User: The target is the bacterial transposon-transfer assisting protein.

Target sequence: MNTFTNDEINLMCIYTTGTKDGLTDALTAMREYLEPEETELRDLTDSVLEKLEALSDEDFAKLELFPDFDE

Starting antibody Fv: VH: QVQLVQSGAEVKKPGASVKVSCKASGYTFTRYYIHWVRQAPGQGLEWMGYIYTGDGDTKYAQNFQDRVTMTRDTSISTAYMELSRLRSDDTAVYYCARETRYLPMSQINYWGQGTTVTVSS VL: DIVMSQSPSSLSASVGDRVTITCKSSQSINYGGRKPAQLAWYQQKPGKSPKLLIYWVVFRASGVPDRFSGSGSGTDFTLTISSLQPEDFATYYCQQLYSGYTFGQGTKLEIK

Structure prediction before any mutation:
Amino acid sequence: MNTFTNDEINLMCIYTTGTKDGLTDALTAMREYLEPEETELRDLTDSVLEKLEALSDEDFAKLELFPDFDE
Amino acid sequence: QVQLVQSGAEVKKPGASVKVSCKASGYTFTRYYIHWVRQAPGQGLEWMGYIYTGDGDTKYAQNFQDRVTMTRDTSISTAYMELSRLRSDDTAVYYCARETRYLPMSQINYWGQGTTVTVSS
Amino acid sequence: DIVMSQSPSSLSASVGDRVTITCKSSQSINYGGRKPAQLAWYQQKPGKSPKLLIYWVVFRASGVPDRFSGSGSGTDFTLTISSLQPEDFATYYCQQLYSGYTFGQGTKLEIK
Repeated sequence: MNTFTNDEINLMCIYTTGTKDGLTDALTAMREYLEPEETELRDLTDSVLEKLEALSDEDFAKLELFPDFDE
Repeated sequence: QVQLVQSGAEVKKPGASVKVSCKASGYTFTRYYIHWVRQAPGQGLEWMGYIYTGDGDTKYAQNFQDRVTMTRDTSISTAYMELSRLRSDDTAVYYCARETRYLPMSQINYWGQGTTVTVSS
Repeated sequence: DIVMSQSPSSLSASVGDRVTITCKSSQSINYGGRKPAQLAWYQQKPGKSPKLLIYWVVFRASGVPDRFSGSGSGTDFTLTISSLQPEDFATYYCQQLYSGYTFGQGTKLEIK
């Protein structure tokens, strides 16, 4: 629960506004546009949302979001 | 579920116009962008433009600005692309595709089956 | 307009090979800050519509096998197929969605 995968970090980098609540709101809004067959992006989004809910605002502020686009 | 079904093949003479239809189903038609992309025989994909089906706002590629018109009819969930003053090098397969805007990013993730337009004397 | 240049234009390879296709934009297509570029990869087989493989540089579209991966930033982007399968012989296109939605010219992947 304390560890985000590379894909989760990349998704958070796309949607972060600087706060946990801002990121949660952005991801929730994006999720509304997913079709039933877009299961991979939905599951990824839901995994991030679940991990964010378990994370305090203080611990969120300590995250260093560095996307991994190499490889 | 998301489905884009295009009109049938067309044969036209130089100087004519063609209007290709793209009927959408399985989603709220007026909330998405429809792009048009063509592919000449043996060639790559060429972006022609898009329409936002909610208000009809369009953007065209520079190469097509003078000859293309994109419209839609929301009552039948159908987008249209009309290309005028046809030349033989307009012979191509024409595709419609739906763009989903997952702001701030987007995908073009659903494609029609394509419509072959042949322009010959 | 942003020009997308693919390399190579064609490629012959064997089943099981690792294949790399590159796509270069005429200007940076990063979408500000630390966000991935709006860069997609498509697969197209003869007589078929393009199929989205990779979006936002690195994300696999639904149902795309793990052997497909994407990378890159700025102007230089790569599609990698880690172990070619018979069904992977097709033409591959990159597309930028940052400004003007332009495609690369395509890379035809053929059986050796």

Advisor: All structures and outcomes discussed here are a model's predictions, plausible but not confirmed by measurement.

User: With the heavy chain (HC), light chain (LC) and target each numbered sequentially, what does HC Y102D do?

Advisor: It is predicted to bind more weakly than the starting design, which remains the parent. In CDR-H3, HC Y102 rests against target M30, Y33 and L34, hydrogen-bonds to target E38, and forms a backbone hydrogen bond with target Y15. The variant cannot be placed reliably on the target. Aspartate probably fails to cover the hydrophobic patch, and it would bring negative charge near target E38.

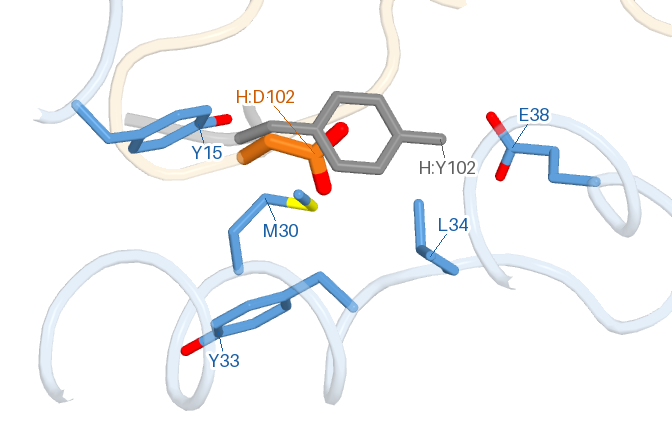
HC Y102D, with the old side chain in gray, the new one in orange, and target Y15, M30, Y33, L34 and E38 in blue. These views use one predicted model apiece and draw its polar contacts as dashes; some don't hold up in repeat predictions, and the text doesn't count them.

User: What about LC P36I + Y55W + S62Q?

Advisor: Predicted binding is improved, and this variant becomes the parent. In CDR-L1, LC I36 keeps proline's contacts with target I14 and F69 and adds target P67. The larger framework residue LC W55 lies against target L41, which tyrosine only grazes.

In CDR-L2, LC S62 hydrogen-bonds to target E40 and the target E37 backbone. The longer glutamine bonds to the backbone of target E37, T39 and E40, and to the T39 side chain. HC Y110 loses contact with target E35, and LC K35 loses its bond to target I14. No single mutation can be credited with the gain.

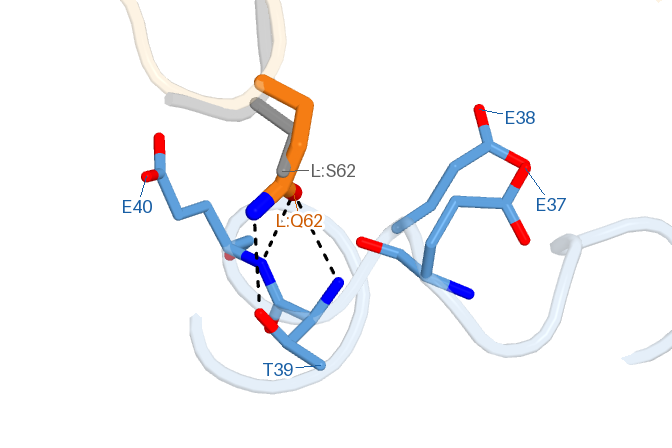
LC S62Q beside target E37, E38, T39 and E40.

User: How does HC Y27K + HC Y102I + LC F59D fare?

Advisor: It is far inferior by the score. In the parent, HC Y27 in CDR-H1 only brushes target E35, but HC Y102 covers its hydrophobic patch and LC F59 in CDR-L2 nestles among target N10, L11, I14 and L44. The variant has no dependable modelled arrangement. Losing those two rings and putting a charge among nonpolar residues are likely causes, though their effects cannot be separated.

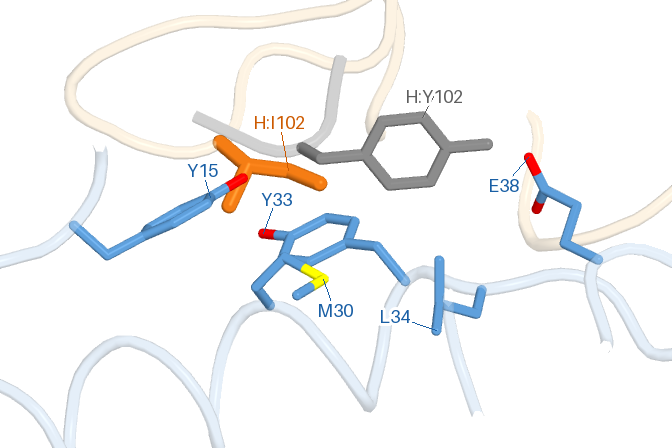
HC Y102I with target Y15, M30, Y33, L34 and E38.

User: And HC Y102I + HC Q107R + LC F59Y?

Advisor: Predicted binding is greatly reduced, and the complex is again uncertain. The same two aromatic positions change, along with HC Q107, a CDR-H3 residue that hydrogen-bonds to target E38. HC Y102I appears in both large losses, which makes it a suspect, but neither variant isolates it.

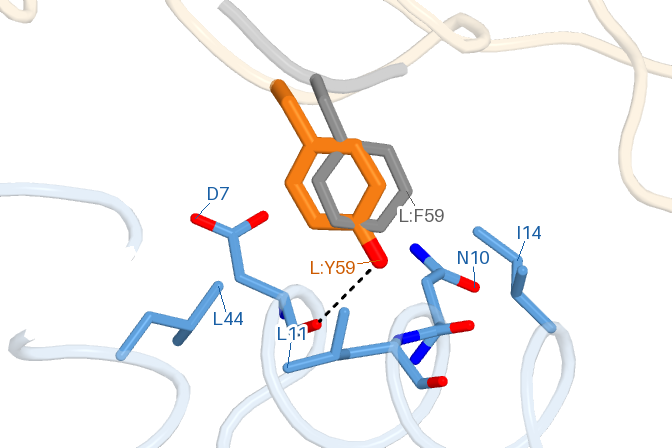
LC F59Y with target D7, N10, L11, I14 and L44.

User: What happens with HC T100V?

Advisor: Predicted binding is essentially unchanged, so the parent stays. This CDR-H3 threonine has no consistent target contact, and the similarly sized valine only skims target Y33, apparently too lightly to matter.

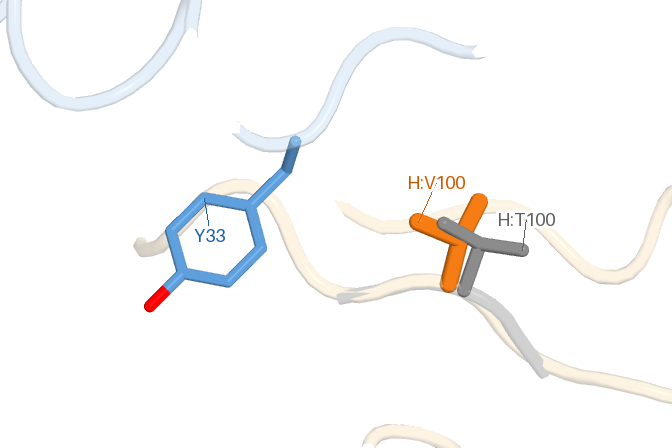
HC T100V near target Y33.

User: What does HC M105F do?

Advisor: It performs about the same in silico and is not kept. In CDR-H3, HC M105 touches target I14 and Y15. Phenylalanine contacts target Y15, M30 and L41 and adds a backbone hydrogen bond with that tyrosine. Its neighbours gain some contacts, but HC Y102 leaves target L34, and both HC Y102 and HC Q107 lose their bonds to target E38. The gains and losses may cancel.

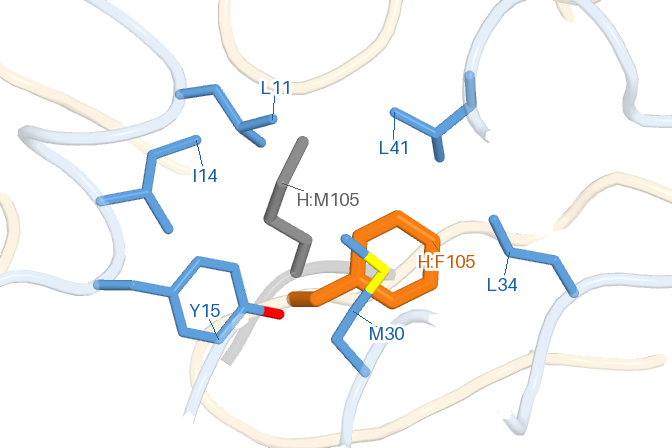
HC M105F among target L11, I14, Y15, M30, L34 and L41.

User: How about HC Y102K + HC Y110L + LC I36V?

Advisor: It underperforms the parent in silico. The mutations remove the HC Y102 ring, take away the HC Y110 side chain that bonds to target E37 from CDR-H3, and shorten LC I36 beside target I14, P67 and F69. No trustworthy complex emerges, and any of these changes could contribute.

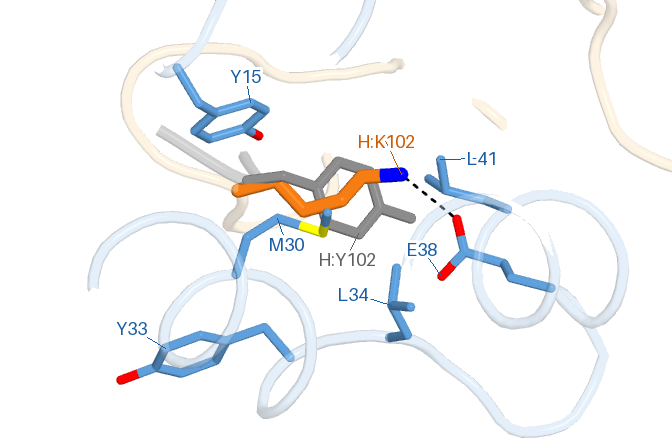
HC Y102K with target Y15, M30, Y33, L34, E38 and L41.

User: What is the effect of HC R98Y?

Advisor: It is about level by the score, and the parent is retained. The salt bridge from HC R98 in CDR-H3 to target E35 disappears, and tyrosine finds no stable partner. LC I36 also trades target P67 and F69 for target N10. The bridge seems dispensable, perhaps because water competes well for those charges.

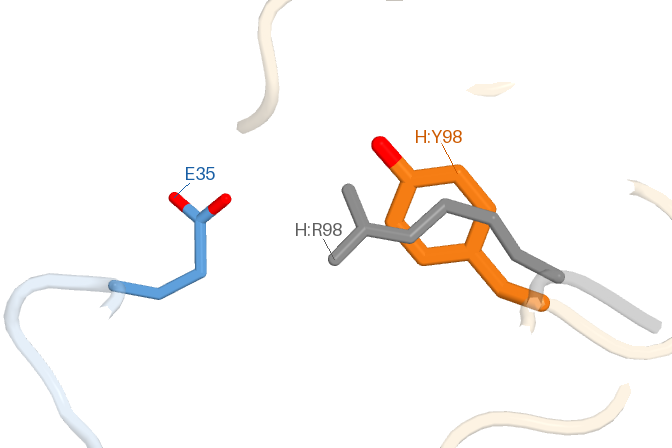
HC R98Y beside target E35.

User: And HC Y102F?

Advisor: Predicted binding is about unchanged, so tyrosine stays. Phenylalanine preserves the contacts with target M30, Y33 and L34 and the backbone bond with target Y15. Target E38 loses its bonds to HC Y102 and HC Q107 but gains one to HC Y110. Set beside the aspartate result, this suggests that the ring matters more than its hydroxyl.

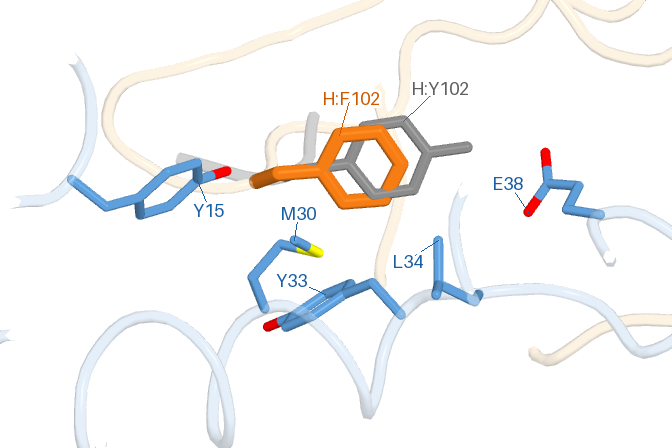
HC Y102F with target Y15, M30, Y33, L34 and E38.

User: What does LC V57Y do?

Advisor: It is predicted to impair binding. LC V57 in CDR-L2 sits against target F69, whereas tyrosine makes no lasting contact. Target F69 also loses its contact with LC V58 and its backbone bond to LC G72. The bulkier side chain may displace this target loop.

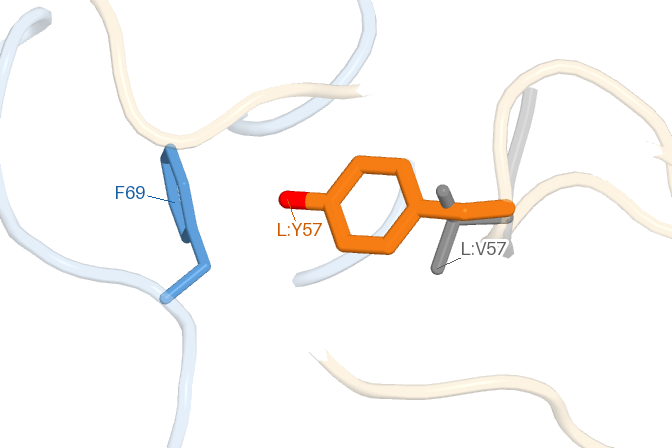
LC V57Y beside target F69.

User: How does LC G32E fare?

Advisor: It is predicted to bind more tightly and becomes the parent. Glycine at this CDR-L1 position has no steady partner, and glutamate only grazes target E71. Meanwhile LC I36, LC V57 and LC V58 all lose contact with target F69. These contacts do not explain the gain, and they caution against treating target F69 as essential.

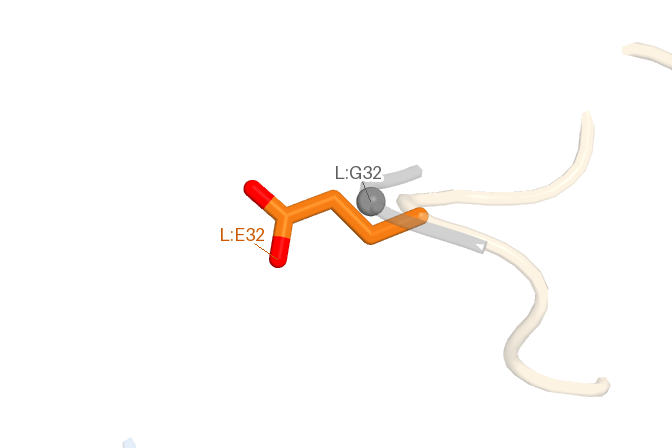
LC G32E, with no target residue close enough to be drawn.

User: What about HC Y32G?

Advisor: Predicted binding is reduced. HC Y32 in CDR-H1 lightly touches target Y33 and E35, and glycine holds neither. Light-chain contacts with target F69 return, but LC R34 loses its bond to the target I14 backbone. The ring may support the neighbouring loops, or glycine may make CDR-H1 too flexible.

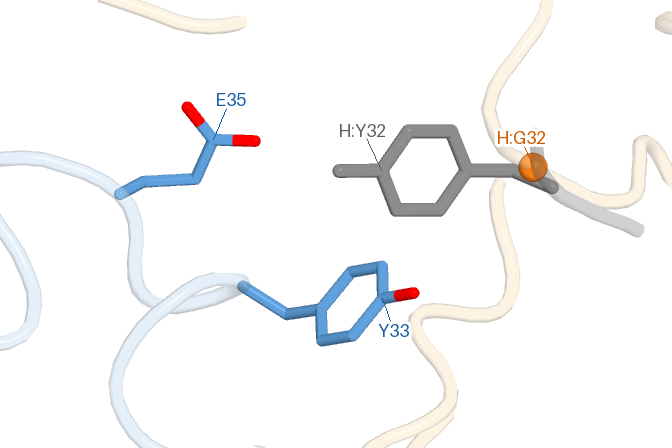
HC Y32G near target Y33 and E35.

User: What happens with HC Q107K?

Advisor: It is superior by the score and is carried forward as the parent. Glutamine's hydrogen bond to target E38 becomes a salt bridge. A positive charge plausibly suits this acidic stretch, which includes target E37 and E40. The earlier arginine here comes with two other mutations, so that variant's loss need not reflect its charge.

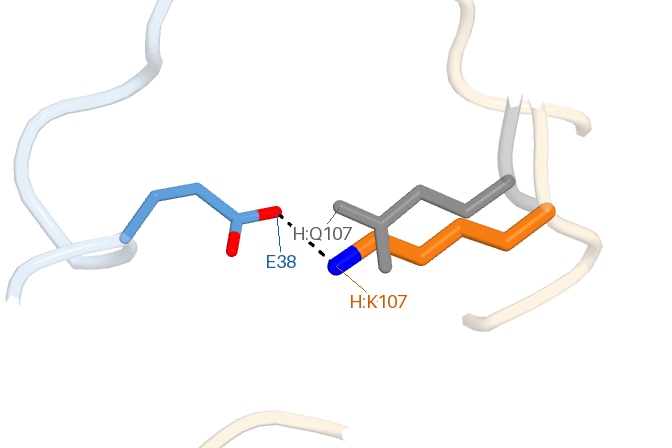
HC Q107K beside target E38.

User: And LC W56Y?

Advisor: It is predicted to bind much more weakly. LC W56 in CDR-L2 leans on target I14, and tyrosine keeps that contact while adding target F69. Elsewhere, HC V2 gains contact with target E35, while HC Y102 loses its bond to that residue's backbone and its packing against target E38. The broader tryptophan ring may help seat the whole interface, but the contacts do not fully explain so large a loss.

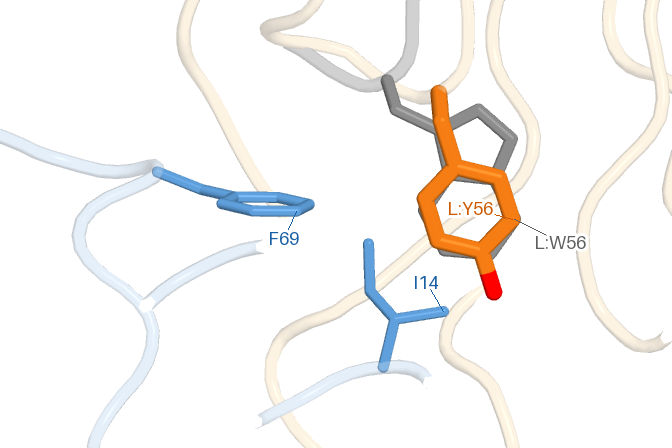
LC W56Y with target I14 and F69.

User: What does HC T53P + LC Q38N + LC L97A do?

Advisor: It underperforms in silico, so the parent stands. These positions, in CDR-H2, CDR-L1 and CDR-L3 respectively, make no persistent target contact before or after mutation. Light-chain contacts with target F69 reappear, and HC Y102 loses its bond to the target E35 backbone. An indirect effect on loop shape is plausible but cannot be assigned to one mutation.

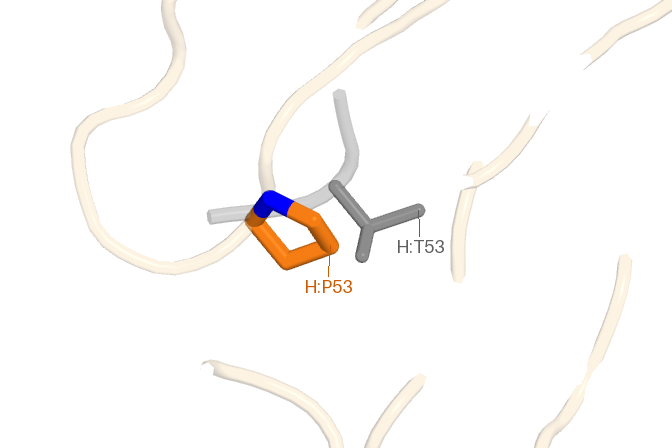
HC T53P, with no target residue near enough to be shown.

User: Which design is best overall?

Advisor: The design carrying HC Q107K + LC G32E + LC P36I + LC Y55W + LC S62Q. It is far superior to the start by the score, and its interface is modelled with confidence.

Final sequence: VH: QVQLVQSGAEVKKPGASVKVSCKASGYTFTRYYIHWVRQAPGQGLEWMGYIYTGDGDTKYAQNFQDRVTMTRDTSISTAYMELSRLRSDDTAVYYCARETRYLPMSKINYWGQGTTVTVSS VL: DIVMSQSPSSLSASVGDRVTITCKSSQSINYEGRKIAQLAWYQQKPGKSPKLLIWWVVFRAQGVPDRFSGSGSGTDFTLTISSLQPEDFATYYCQQLYSGYTFGQGTKLEIK

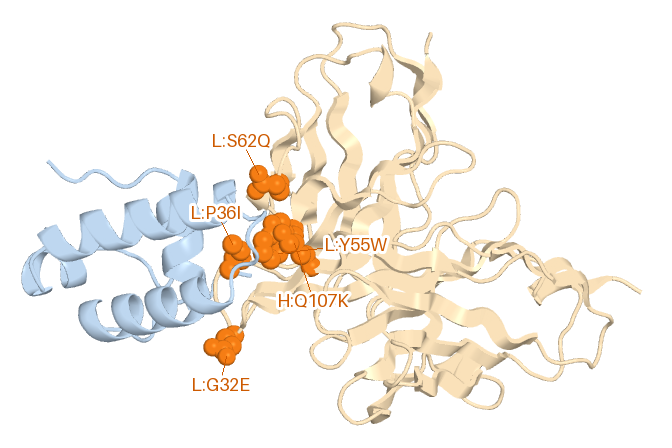
The whole final complex, with the target in pale blue, the binder in pale orange, and side chains that differ from the start as orange spheres.

User: What does this target want from a binder?

Advisor: The predictions favor an aromatic ring at HC 102, either tyrosine or phenylalanine, against target M30, Y33 and L34. They also favor nonpolar cover around target I14 and Y15, supplied by LC W56, LC F59, LC I36, HC P104 and HC M105.

Along the target's acidic stretch, they favor lysine at HC 107 opposite target E38. The hydrogen-bonding LC Q62 near target T39 and E40 is favored as part of a set with LC I36 and with LC W55 on target L41. LC E32 also helps, for reasons that remain unclear.

The substitutions tried at HC 98, HC 100 and HC 105 are tolerated without benefit. The predictions argue against aspartate at HC 102, glycine at HC 32, and tyrosine at LC 56 or LC 57. On the weaker evidence of combined mutations, they also discourage other nonaromatic residues at HC 102, polar replacements for LC F59, and assuming that loop residues outside the interface can change freely.